# Building a binder against an IclR family transcriptional regulator

The target is an IclR family transcriptional regulator from Gammaproteobacteria, possibly one domain of it. Such proteins are bacterial regulators that bind DNA.

Target: MSETKYLSNQICRVLRLQKVLAGHENTGLTISEIATRLDTTASQILRDLANLQNEGFAERCPWDDNRWRLGAALAQISNRVRLHLDQAQLQLQQDITNYSKVF

The binder is an 87-residue helical miniprotein.

Starting binder: SSIDEAIKIDYRAFRRFARREARRLRRRGGDGESAEAIAEALERDFRSTLSSLSRLAEEDGDDDEALEALRDIFRIYRRRVERELRR

Structure prediction before any mutation:
């Protein structure tokens, strides 16, 4: 009854994996810790991490090959959104200036 | 074990593939030093991932799932070689 025709378990798990990694950038998580939190097998998590790593969304920690953290891709996406919003704000300020003129 | 033997086969095949692609890029006048460094980094990363898979397959006790993961991981790493070295 709760099955959704278009949900992919693997896609949803991969998205949740990124949420689990968030906040652990200085410590990292082991595959076993991630698998426990997502209630799945460690082999599935390793496969997911390999996919995320391929796209820059996960990486091994520099100090421990057995620990994983978020890659730079999500932060880079956020920075791009912020830049775009800053540009929109500058255009709005220009419009405000132009429309505030009286003749 | 069956998974450990498959890992050995896939590592050797990957190493041959990565080194061949690095040599091919160097012959085309590309940055040969960078190509070899990229191939070596990919080999180390793949070896670390395979070591993790071997250890985790023992803990999980599910060779079929580990073999499926190996196939997908091998395909992912070959794609990384193609992206980095076939330009």
């Amino acid at each position: 009854m709760s099955e959704t025709k278009y949900l992919s378990n693997q896609i949803c798990r991969v998205l949740r994996l990124q949420k689990v990694l968030a906040g652990h950038e200085n410590t990292g998580l082991t595959i076993s810790e991630i698998a426990t939190r997502l209630d799945t097998t460690a082999s599935q998590i390793l496969r997911d991490l390999a996919n995320l790593q391929n796209e820059g969304f996960a990486e091994r920690c520099p100090w421990d090959d057995n620990r994983w953290r978020l890659g730079a891709a999500l932060a880079q996406i956020s920075n791009r959104v912020r830049l775009h919003l800053d540009q929109a704000q500058l255009q709005l300020q220009q419009d405000i200036t132009n429309y505030s003129k009286v003749f | 074990s069956s998974i450990d033997e498959a890992i050995k086969i896939d590592y050797r095949a990957f190493r041959r593939f990565a080194r061949r692609e690095a040599r091919r890029l160097r012959r085309r006048g590309g940055d040969g030093e960078s190509a070899e460094a990229i191939a070596e980094a990919l080999e180390r990363d793949f070896r670390s991932t395979l070591s993790s898979l071997s250890r985790l397959a023992e803990e999980d006790g599910d060779d079929d799932e580990a073999l499926e993961a190996l196939r997908d991981i091998f395909r992912i790493y070959r794609r990384r070689v193609e992206r980095e070295l076939r330009r």

The site poses a mixed chemical problem. Target residues Ile31, Ala42, Leu46, Ala50 and Trp68 offer greasy surface, which suits nonpolar side chains. Around them sit two positive residues, Arg47 and Arg60, two negative ones, Glu55 and Asp65, and polar Ser43, Asn51, Gln53, Asn54 and Asn66. A binder has to cover the greasy part without leaving the charges unanswered.

The starting binder met this surface with its second and third helices. On helix 2, binder Leu53 and Leu56 lay against the greasy part, while Asp45 formed a salt bridge with target Arg60. On helix 3, Asp72 paired with target Arg47, Ile76 rested on Ala50, Asn51 and Asn54, and Arg80 and Arg83 reached Gln53 and Asn54.

Every structure and every binding outcome below is a model's prediction, not a laboratory result. Each mutant was built from the current lead, the best design up to that point, and compared with it.

## E65Q, A66K, I76L

The E65Q, A66K, I76L mutant was predicted to bind much less strongly than the starting design, which remained the lead. In that design, binder Glu65 hydrogen-bonded to target Thr41, Ala66 made only slight contact with Ser43, and Ile76 covered Ala50, Asn51 and Asn54. The model gave no trustworthy placement for the mutant, so its new contacts are unknown. The first two swaps made helix 3 more positive, perhaps a poor match for nearby Arg47.

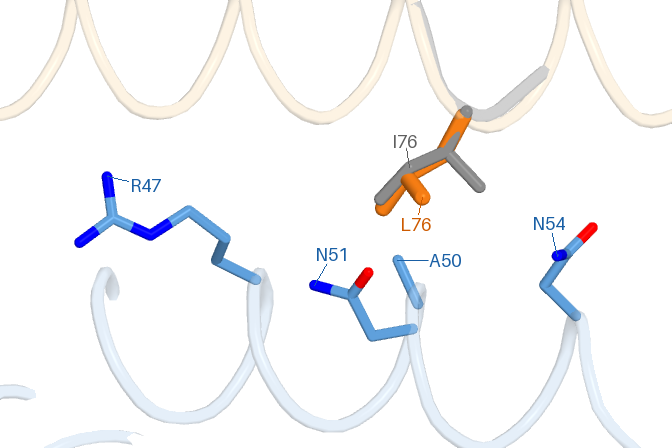
Binder swap I76L, old side chain gray and new one orange, laid onto the earlier design's pose beside target Arg47, Ala50, Asn51 and Asn54 in blue. In every panel, a dashed line is a polar contact in that particular model; a bond that most other predictions lack is treated as absent in the text.

## D45N, S52W, R80Q

Three swaps were made to the binder: D45N, S52W and R80Q. The predicted outcome for binding was a decline, and the lead was kept. Binder Asp45 had paired with target Arg60 and hydrogen-bonded to Gln53, Ser52 had sat against Leu46, and Arg80 had touched Gln53 and Asn54. No reliable pose replaced these contacts. Tryptophan is far bulkier than serine, so crowding at position 52 is one possible reason.

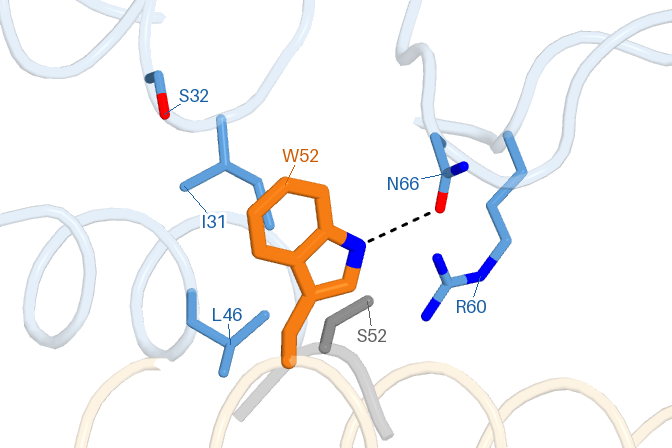
Binder swap S52W near target Ile31, Ser32, Leu46, Arg60 and Asn66.

## L53M, D60H, R80L

In simulations of the complex, the L53M, D60H, R80L mutant was predicted to bind far less favorably than the current lead, which was still the starting design. Binder Leu53 had packed against target Leu46, Asp60 had grazed Ala42 and Ser43, and Arg80 had hydrogen-bonded to Gln53. The mutant's own contacts could not be read with confidence. A leucine side chain cannot form the hydrogen bond that Arg80 made, which may have contributed.

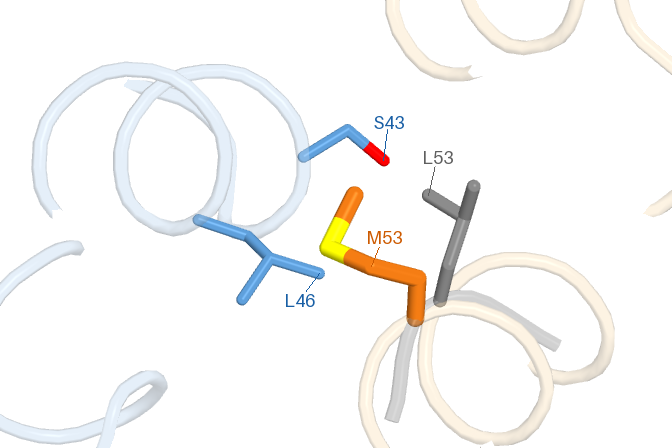
Binder swap L53M, laid onto the earlier design's pose, with target Ser43 and Leu46.

## S52D, L56I, E82R

The S52D, L56I, E82R mutant was predicted to bind much more strongly, and it became the current lead. Binder Ser52 had touched only target Leu46; Asp52 contacted Ile31 and Leu46 and formed a salt bridge with Arg60. Ile56 kept Leu56's contacts with Ile31 and Ala42 and added Ser43 and Leu46. Residue 82 touched nothing on the target before or after. Elsewhere, binder Glu68 gained a salt bridge with Arg47, while Arg55 lost its hydrogen bond to Asn66. A negative side chain facing Arg60 plausibly helped, though the three swaps came together.

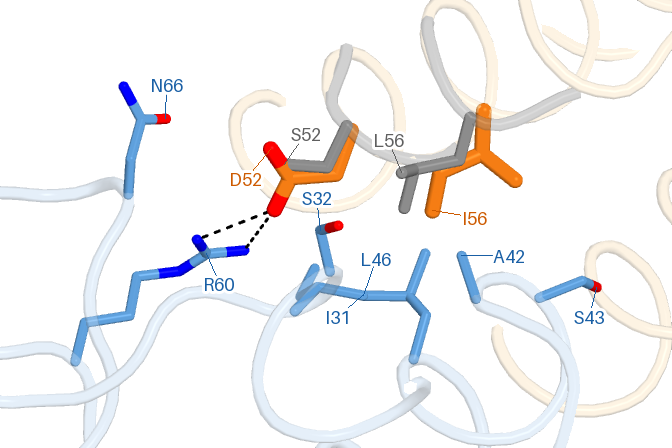
Binder swaps S52D and L56I near target Ile31, Ser32, Ala42, Ser43, Leu46, Arg60 and Asn66.

## I56L, I76L, R80Q

Three swaps were made to the new lead: I56L, I76L and R80Q. The predicted outcome for binding was a large decline, so the lead was unchanged. I56L restored the starting residue where Ile56 had been covering target Ile31, Ala42, Ser43 and Leu46. Binder Ile76 had packed on Ala50, Asn51 and Asn54, and Arg80 had held Gln53 and Asn54. With no dependable pose, the contacts cannot show which swap did the damage.

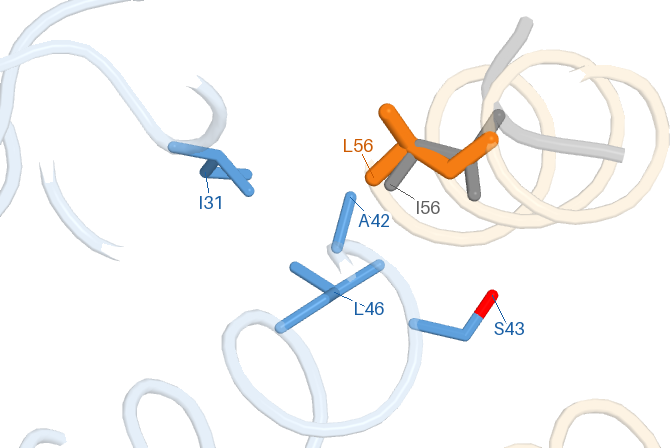
Binder swap I56L near target Ile31, Ala42, Ser43 and Leu46.

## I56K, D60E, A69I, R83K

In simulations with the target, the I56K, D60E, A69I, R83K mutant was predicted to bind far less favorably than the current lead, which stayed in place. Binder Ile56 had been packed among target Ile31, Ala42, Ser43 and Leu46. Asp60 had brushed Ala42, Ala69 had rested on Arg47, and Arg83 had hydrogen-bonded to Asn54 and paired with Glu55. The mutant's pose was too uncertain to interpret. Lysine's charge is a likely mismatch for the largely greasy surroundings of position 56, though three other swaps came with it.

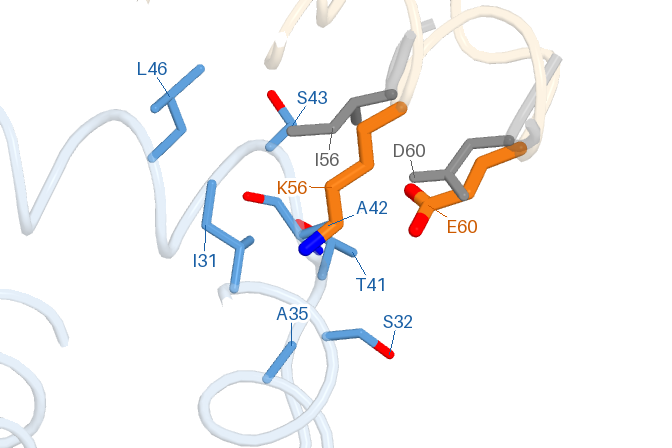
Binder swaps I56K and D60E, laid onto the earlier design's pose, near target Ile31, Ser32, Ala35, Thr41, Ala42, Ser43 and Leu46.

## D45R, S51R, E65D

The D45R, S51R, E65D mutant was predicted to bind more strongly, and it took over as the current lead. Binder Asp45 had hydrogen-bonded to target Gln53; Arg45 packed on Gln53 and hydrogen-bonded to Asn54. Ser51 had made no steady contact, whereas Arg51 formed a salt bridge with target Asp65, despite lying close to the like-charged Arg60. Binder Asp65 gave up Glu65's contacts with Thr41 for a hydrogen bond to Ser43 and a salt bridge with Arg47. Binder Glu68 lost its own pairing with Arg47. The new pairing of opposite charges between Arg51 and target Asp65 may account for part of the gain.

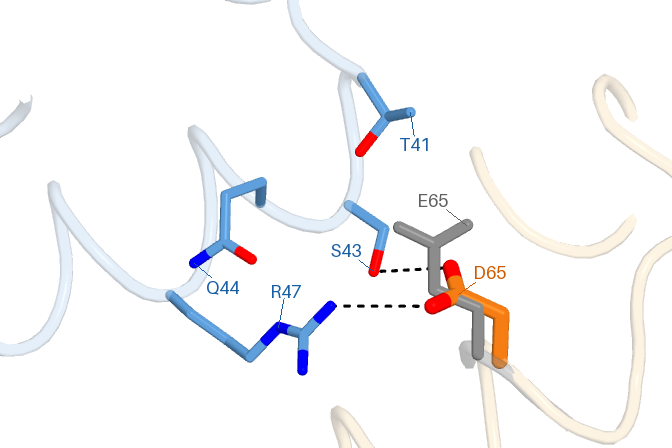
Binder swap E65D near target Thr41, Ser43, Gln44 and Arg47.

## R45Y, R51N, A69L, D72E

Four swaps were made to the lead: R45Y, R51N, A69L and D72E. The predicted outcome for binding was a decline, and the lead held. Tyr45 merely grazed target Gln53, and Asn51 touched nothing steadily. Leu69 kept Ala69's contact with Arg47 and added Ser43, while Glu72 preserved Asp72's salt bridge with Arg47. Binder Asp65, however, lost its salt bridge with Arg47. Uncharged asparagine could not replace Arg51's pairing with target Asp65, a plausible part of the loss.

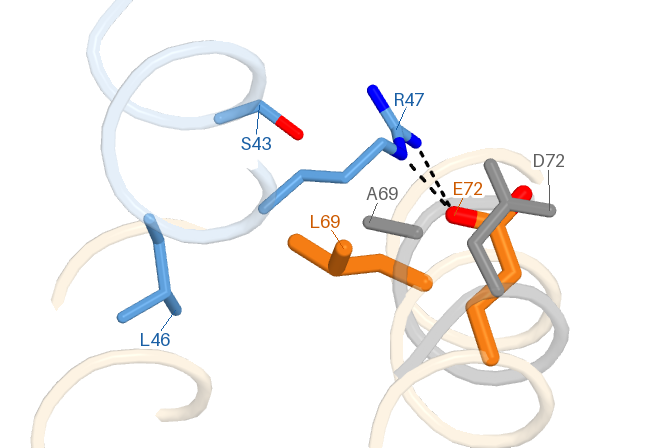
Binder swaps A69L and D72E near target Ser43, Leu46 and Arg47.

## T49L, A69T, R80K

In simulations of the complex, the T49L, A69T, R80K mutant was predicted to bind about as favorably as the current lead, so the lead was not replaced. Binder Thr49 had touched target Leu46; Leu49 packed on Ala50 and Trp68 instead. Thr69 kept the contact with Arg47 and added hydrogen bonds to Ser43 and Arg47. Lys80 retained Arg80's hydrogen bond to the backbone of Asn54 but not its packing there. Binder Arg45 lost its contacts with Gln53 and Asn54, which may have offset the gains.

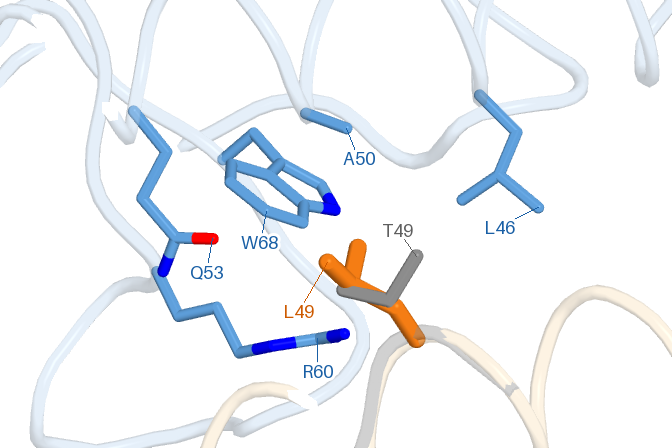
Binder swap T49L near target Leu46, Ala50, Gln53, Arg60 and Trp68.

## R45H, T49R, D52V, R80E

The R45H, T49R, D52V, R80E mutant was predicted to bind much less strongly, leaving the lead as it was. Binder Arg45 had contacted target Gln53 and Asn54, Thr49 had packed on Leu46, and Arg80 had held Asn54. Asp52 had touched Ile31 and Leu46 and paired with Arg60. The model offered no pose firm enough to show what followed. Valine cannot supply the negative charge that Asp52 set against Arg60, a likely cost among four simultaneous swaps.

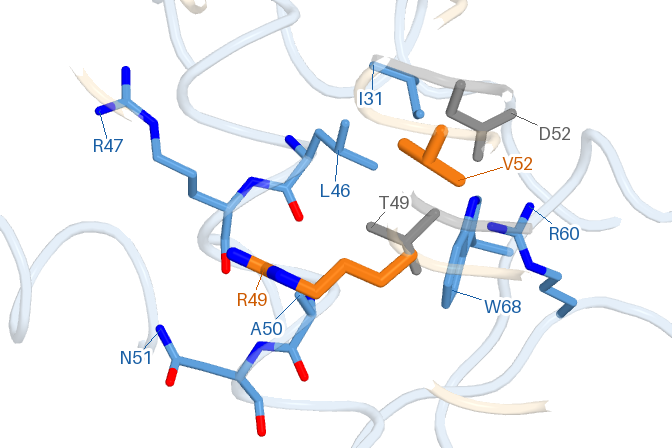
Binder swaps T49R and D52V, laid onto the earlier design's pose, near target Ile31, Leu46, Arg47, Ala50, Asn51, Arg60 and Trp68.

## S48L, T49L, D64E, A69T

Four swaps were made to the lead: S48L, T49L, D64E and A69T. The predicted outcome for binding was an improvement, and this mutant became the current lead. Leu48 kept the backbone hydrogen bond to target Arg60 that Ser48 had made, and its side chain also packed there. Leu49 again moved from Leu46 to Ala50 and Trp68, and Thr69 again hydrogen-bonded to Ser43 and Arg47. Residue 64 had no steady contact either way. Binder Arg51 and Arg55 gained hydrogen bonds to Asn66, while Arg45 lost its contacts. The leucines' larger nonpolar surface may have helped, but no single swap was isolated.

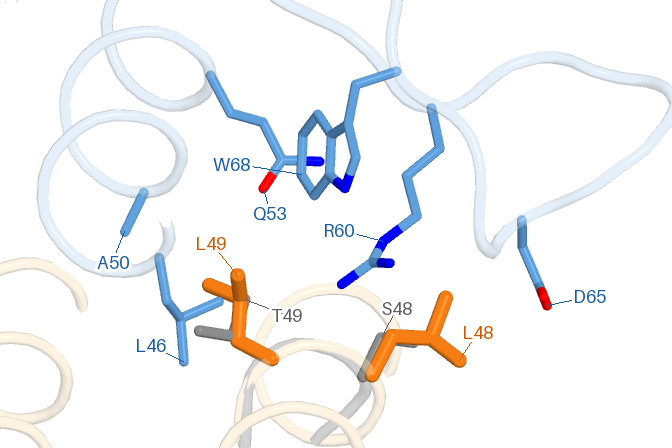
Binder swaps S48L and T49L near target Leu46, Ala50, Gln53, Arg60, Asp65 and Trp68.

## R51K, D52E, E68K

In simulations with the target, the R51K, D52E, E68K mutant was predicted to bind far less favorably than the current lead, which was retained. Binder Arg51 had paired with target Asp65 and hydrogen-bonded to Asn66; Lys51 held neither. Glu52 kept the salt bridge with Arg60 and the contact with Leu46 but lost Ile31. Glu68 had formed a salt bridge with Arg47, which Lys68 hardly met. Placing a positive lysine near positive Arg47 probably hurt, alongside the losses at 51.

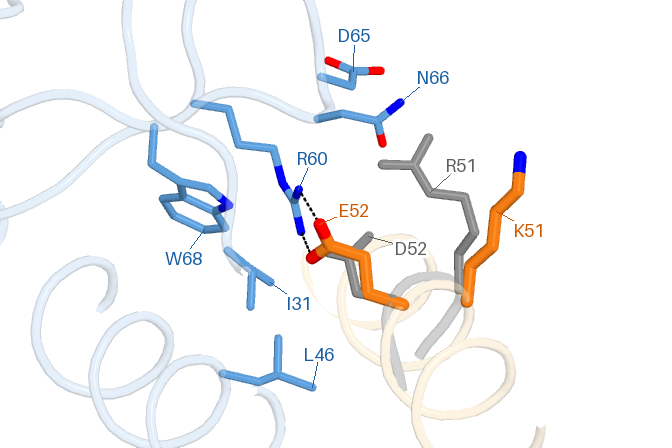
Binder swaps R51K and D52E near target Ile31, Leu46, Arg60, Asp65, Asn66 and Trp68.

## L53I, R55A, D65E, E68S

The L53I, R55A, D65E, E68S mutant was predicted to bind about as strongly as the current lead, which was kept. Ile53 made a weaker contact with target Leu46 than Leu53 had, and Ala55 gave up Arg55's hydrogen bond to Asn66. Glu65 preserved the salt bridge with Arg47 but not Asp65's hydrogen bond to Ser43. Ser68 exchanged Glu68's salt bridge with Arg47 for a hydrogen bond. With Glu65 still supplying a negative charge, Arg47 remained paired, perhaps softening the other losses.

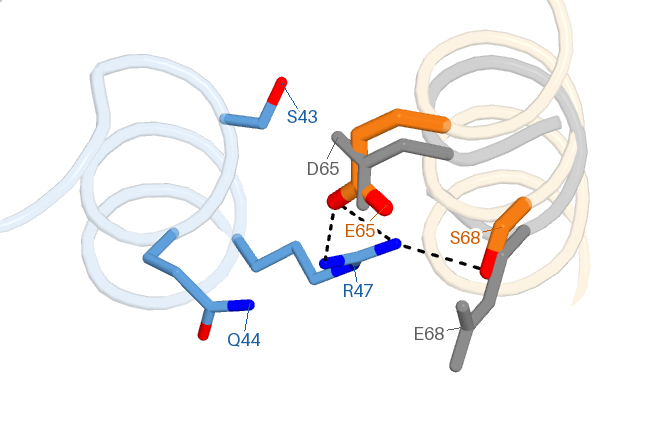
Binder swaps D65E and E68S near target Ser43, Gln44 and Arg47.

## S2V, L53I, R71S

Three swaps were made to the lead: S2V, L53I and R71S. The predicted outcome for binding was essentially no change, and the lead stayed. Binder residues 2 and 71 had no steady target contact before or after. Ile53 again touched Leu46 only lightly. Nearby, binder Ile73 gained a contact with target Ala50 as Ile76 lost one, a trade that may explain the level result.

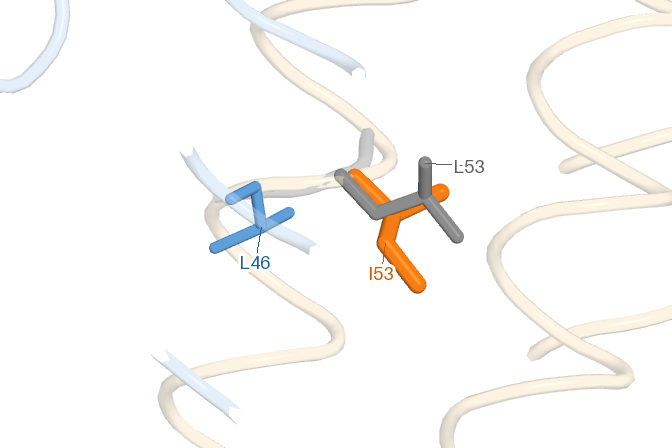
Binder swap L53I beside target Leu46.

## S2V, L53I, Y77S

In simulations of the complex, the S2V, L53I, Y77S mutant was predicted to bind about as favorably as the current lead, which was not replaced. Val2 was again clear of the target, and Ile53 again met Leu46 lightly. Binder Tyr77 had only skimmed Gln53, and Ser77 did not reach it. Arg45 regained contacts with Gln53 and Asn54, while Leu49 lost Trp68. Little contact was at stake at position 77, which may be why its swap made no clear difference.

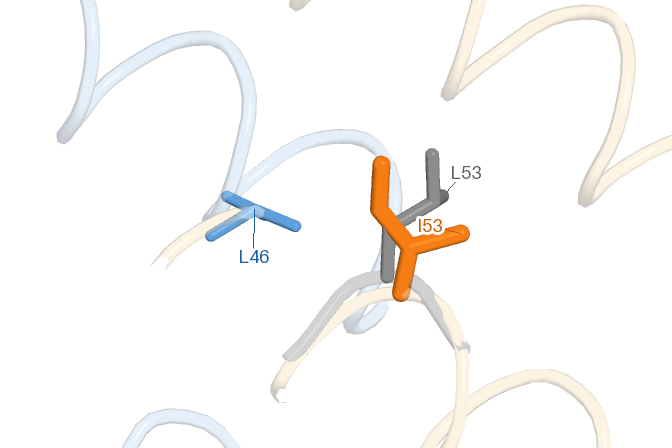
Binder swap L53I beside target Leu46, in the mutant that also carried S2V and Y77S.

## R51P, E68T, T69Q, Y77A

The R51P, E68T, T69Q, Y77A mutant was predicted to bind much less strongly, and the lead was unchanged. Binder Arg51 had paired with target Asp65 and hydrogen-bonded to Asn66, Glu68 had paired with Arg47, and Thr69 had hydrogen-bonded to Ser43 and Arg47. Tyr77 had made only a marginal contact. No convincing pose emerged. Proline has no charge to offer Asp65 and usually disrupts a helix, so R51P is a reasonable suspect, though not an isolated one.

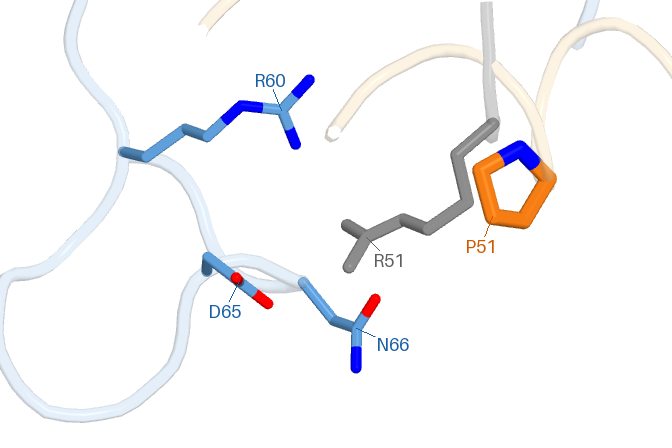
Binder swap R51P, laid onto the earlier design's pose, near target Arg60, Asp65 and Asn66.

## L48V, I76K, R80K

Three swaps were made to the lead: L48V, I76K and R80K. The predicted outcome for binding was a large decline, and the lead remained. Val48 still packed on target Arg60, but the backbone hydrogen bond there was gone. Binder Ile76 had covered Ala50, Asn51 and Asn54; Lys76 touched only Asn51. Lys80 kept a hydrogen bond to the backbone of Asn54. A charged lysine was probably a poor replacement for isoleucine against Ala50.

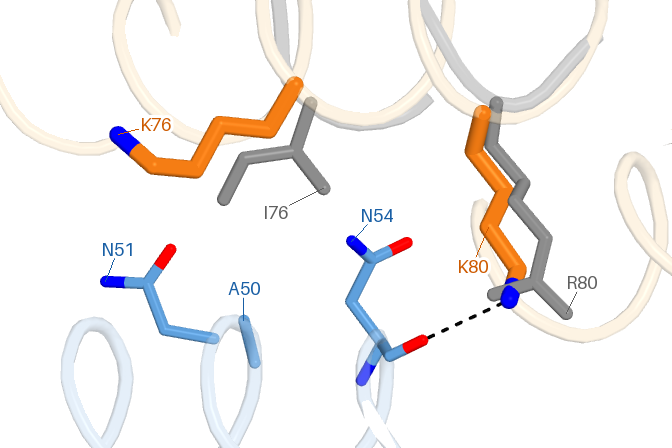
Binder swaps I76K and R80K near target Ala50, Asn51 and Asn54.

## L49I, R55M, I73V

In simulations with the target, the L49I, R55M, I73V mutant was predicted to bind far less favorably than the current lead, which was kept. Binder Leu49 had packed on target Ala50 and Trp68, Arg55 had hydrogen-bonded to Asn66, and Ile73 had rested on Leu46. The mutant's pose was not reliable. The known contacts do not explain so large a predicted fall: two swaps were small, and losing Arg55's hydrogen bond had accompanied no net change in the mutant carrying R55A.

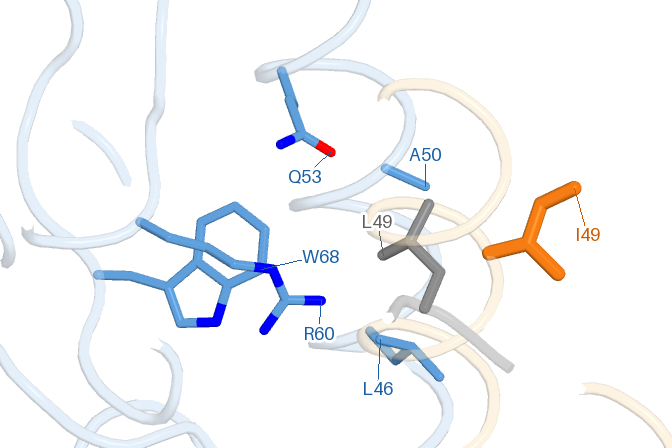
Binder swap L49I, laid onto the earlier design's pose, near target Leu46, Ala50, Gln53, Arg60 and Trp68.

## L53F, E68R, Y77W

The L53F, E68R, Y77W mutant was predicted to bind much less strongly, so the lead stood. Phe53 still packed on target Leu46, and Trp77 made no steady contact. Binder Glu68 had paired with Arg47; Arg68 did not touch the target steadily, and Asp72 lost its own salt bridge with Arg47. Putting a positive charge at position 68, near Arg47, probably contributed.

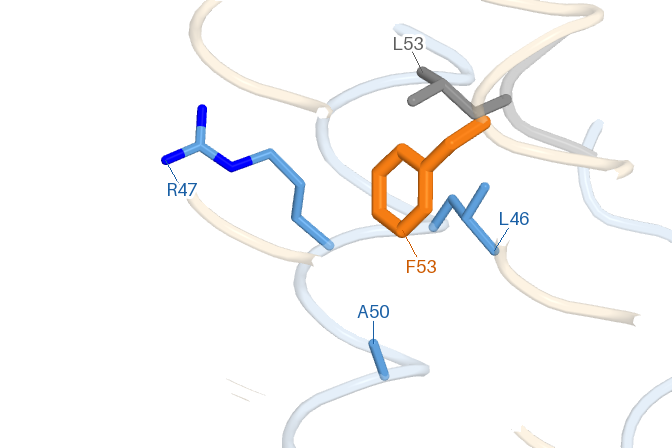
Binder swap L53F near target Leu46, Arg47 and Ala50.

## The final design

The best design overall was the S48L, T49L, D64E, A69T mutant, which also carried S52D, L56I, E82R, D45R, S51R and E65D from earlier leads. It was predicted to bind far better than the starting binder.

Final binder: SSIDEAIKIDYRAFRRFARREARRLRRRGGDGESAEAIAEALERRFRLLLRDLSRIAEEDGDDEDALETLRDIFRIYRRRVRRELRR

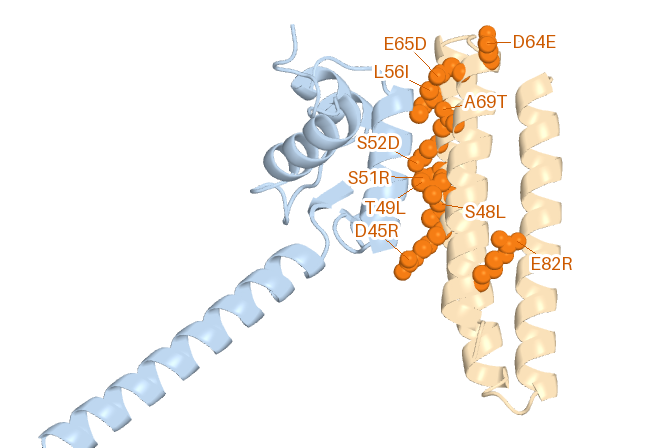
The whole final complex, target pale blue and binder pale orange, with side chains that differ from the start as orange spheres.

## What this target wants from a binder

The predictions favor a greasy strip flanked by well-placed charges. On helix 2, that means leucine at 48 and 49, leucine or isoleucine at 53, and isoleucine at 56. On helix 3, it means isoleucine at 73 and 76. Most of these side chains cover target Leu46, Ala50 and their neighbors, while Leu48 lies along Arg60. Lysine at 56 or 76 appeared only in mutants predicted to be much worse, as did leucine at 76, although other swaps came along each time.

Target Arg60 and Arg47 call for negative partners. Aspartate at 52 served Arg60. Aspartate at 65, glutamate at 68 and aspartate at 72 served Arg47, with glutamate at 65 and serine at 68 tolerated together. Lysine or arginine at 68 is best avoided. Target Asp65 favored arginine at 51; asparagine, lysine and proline there all accompanied predicted losses.

Polar contacts complete the interface: threonine at 69 for Ser43 and Arg47, arginine at 80 for Asn54, and arginine at 83 for Glu55. Lysine at 80 gave mixed results, while glutamine, leucine and glutamate appeared only in losing combinations. Positions 2 and 71 looked free to vary, and 55 and 77 tolerated some swaps. Because every mutant combined several swaps, these preferences are best taken as leads to test one at a time.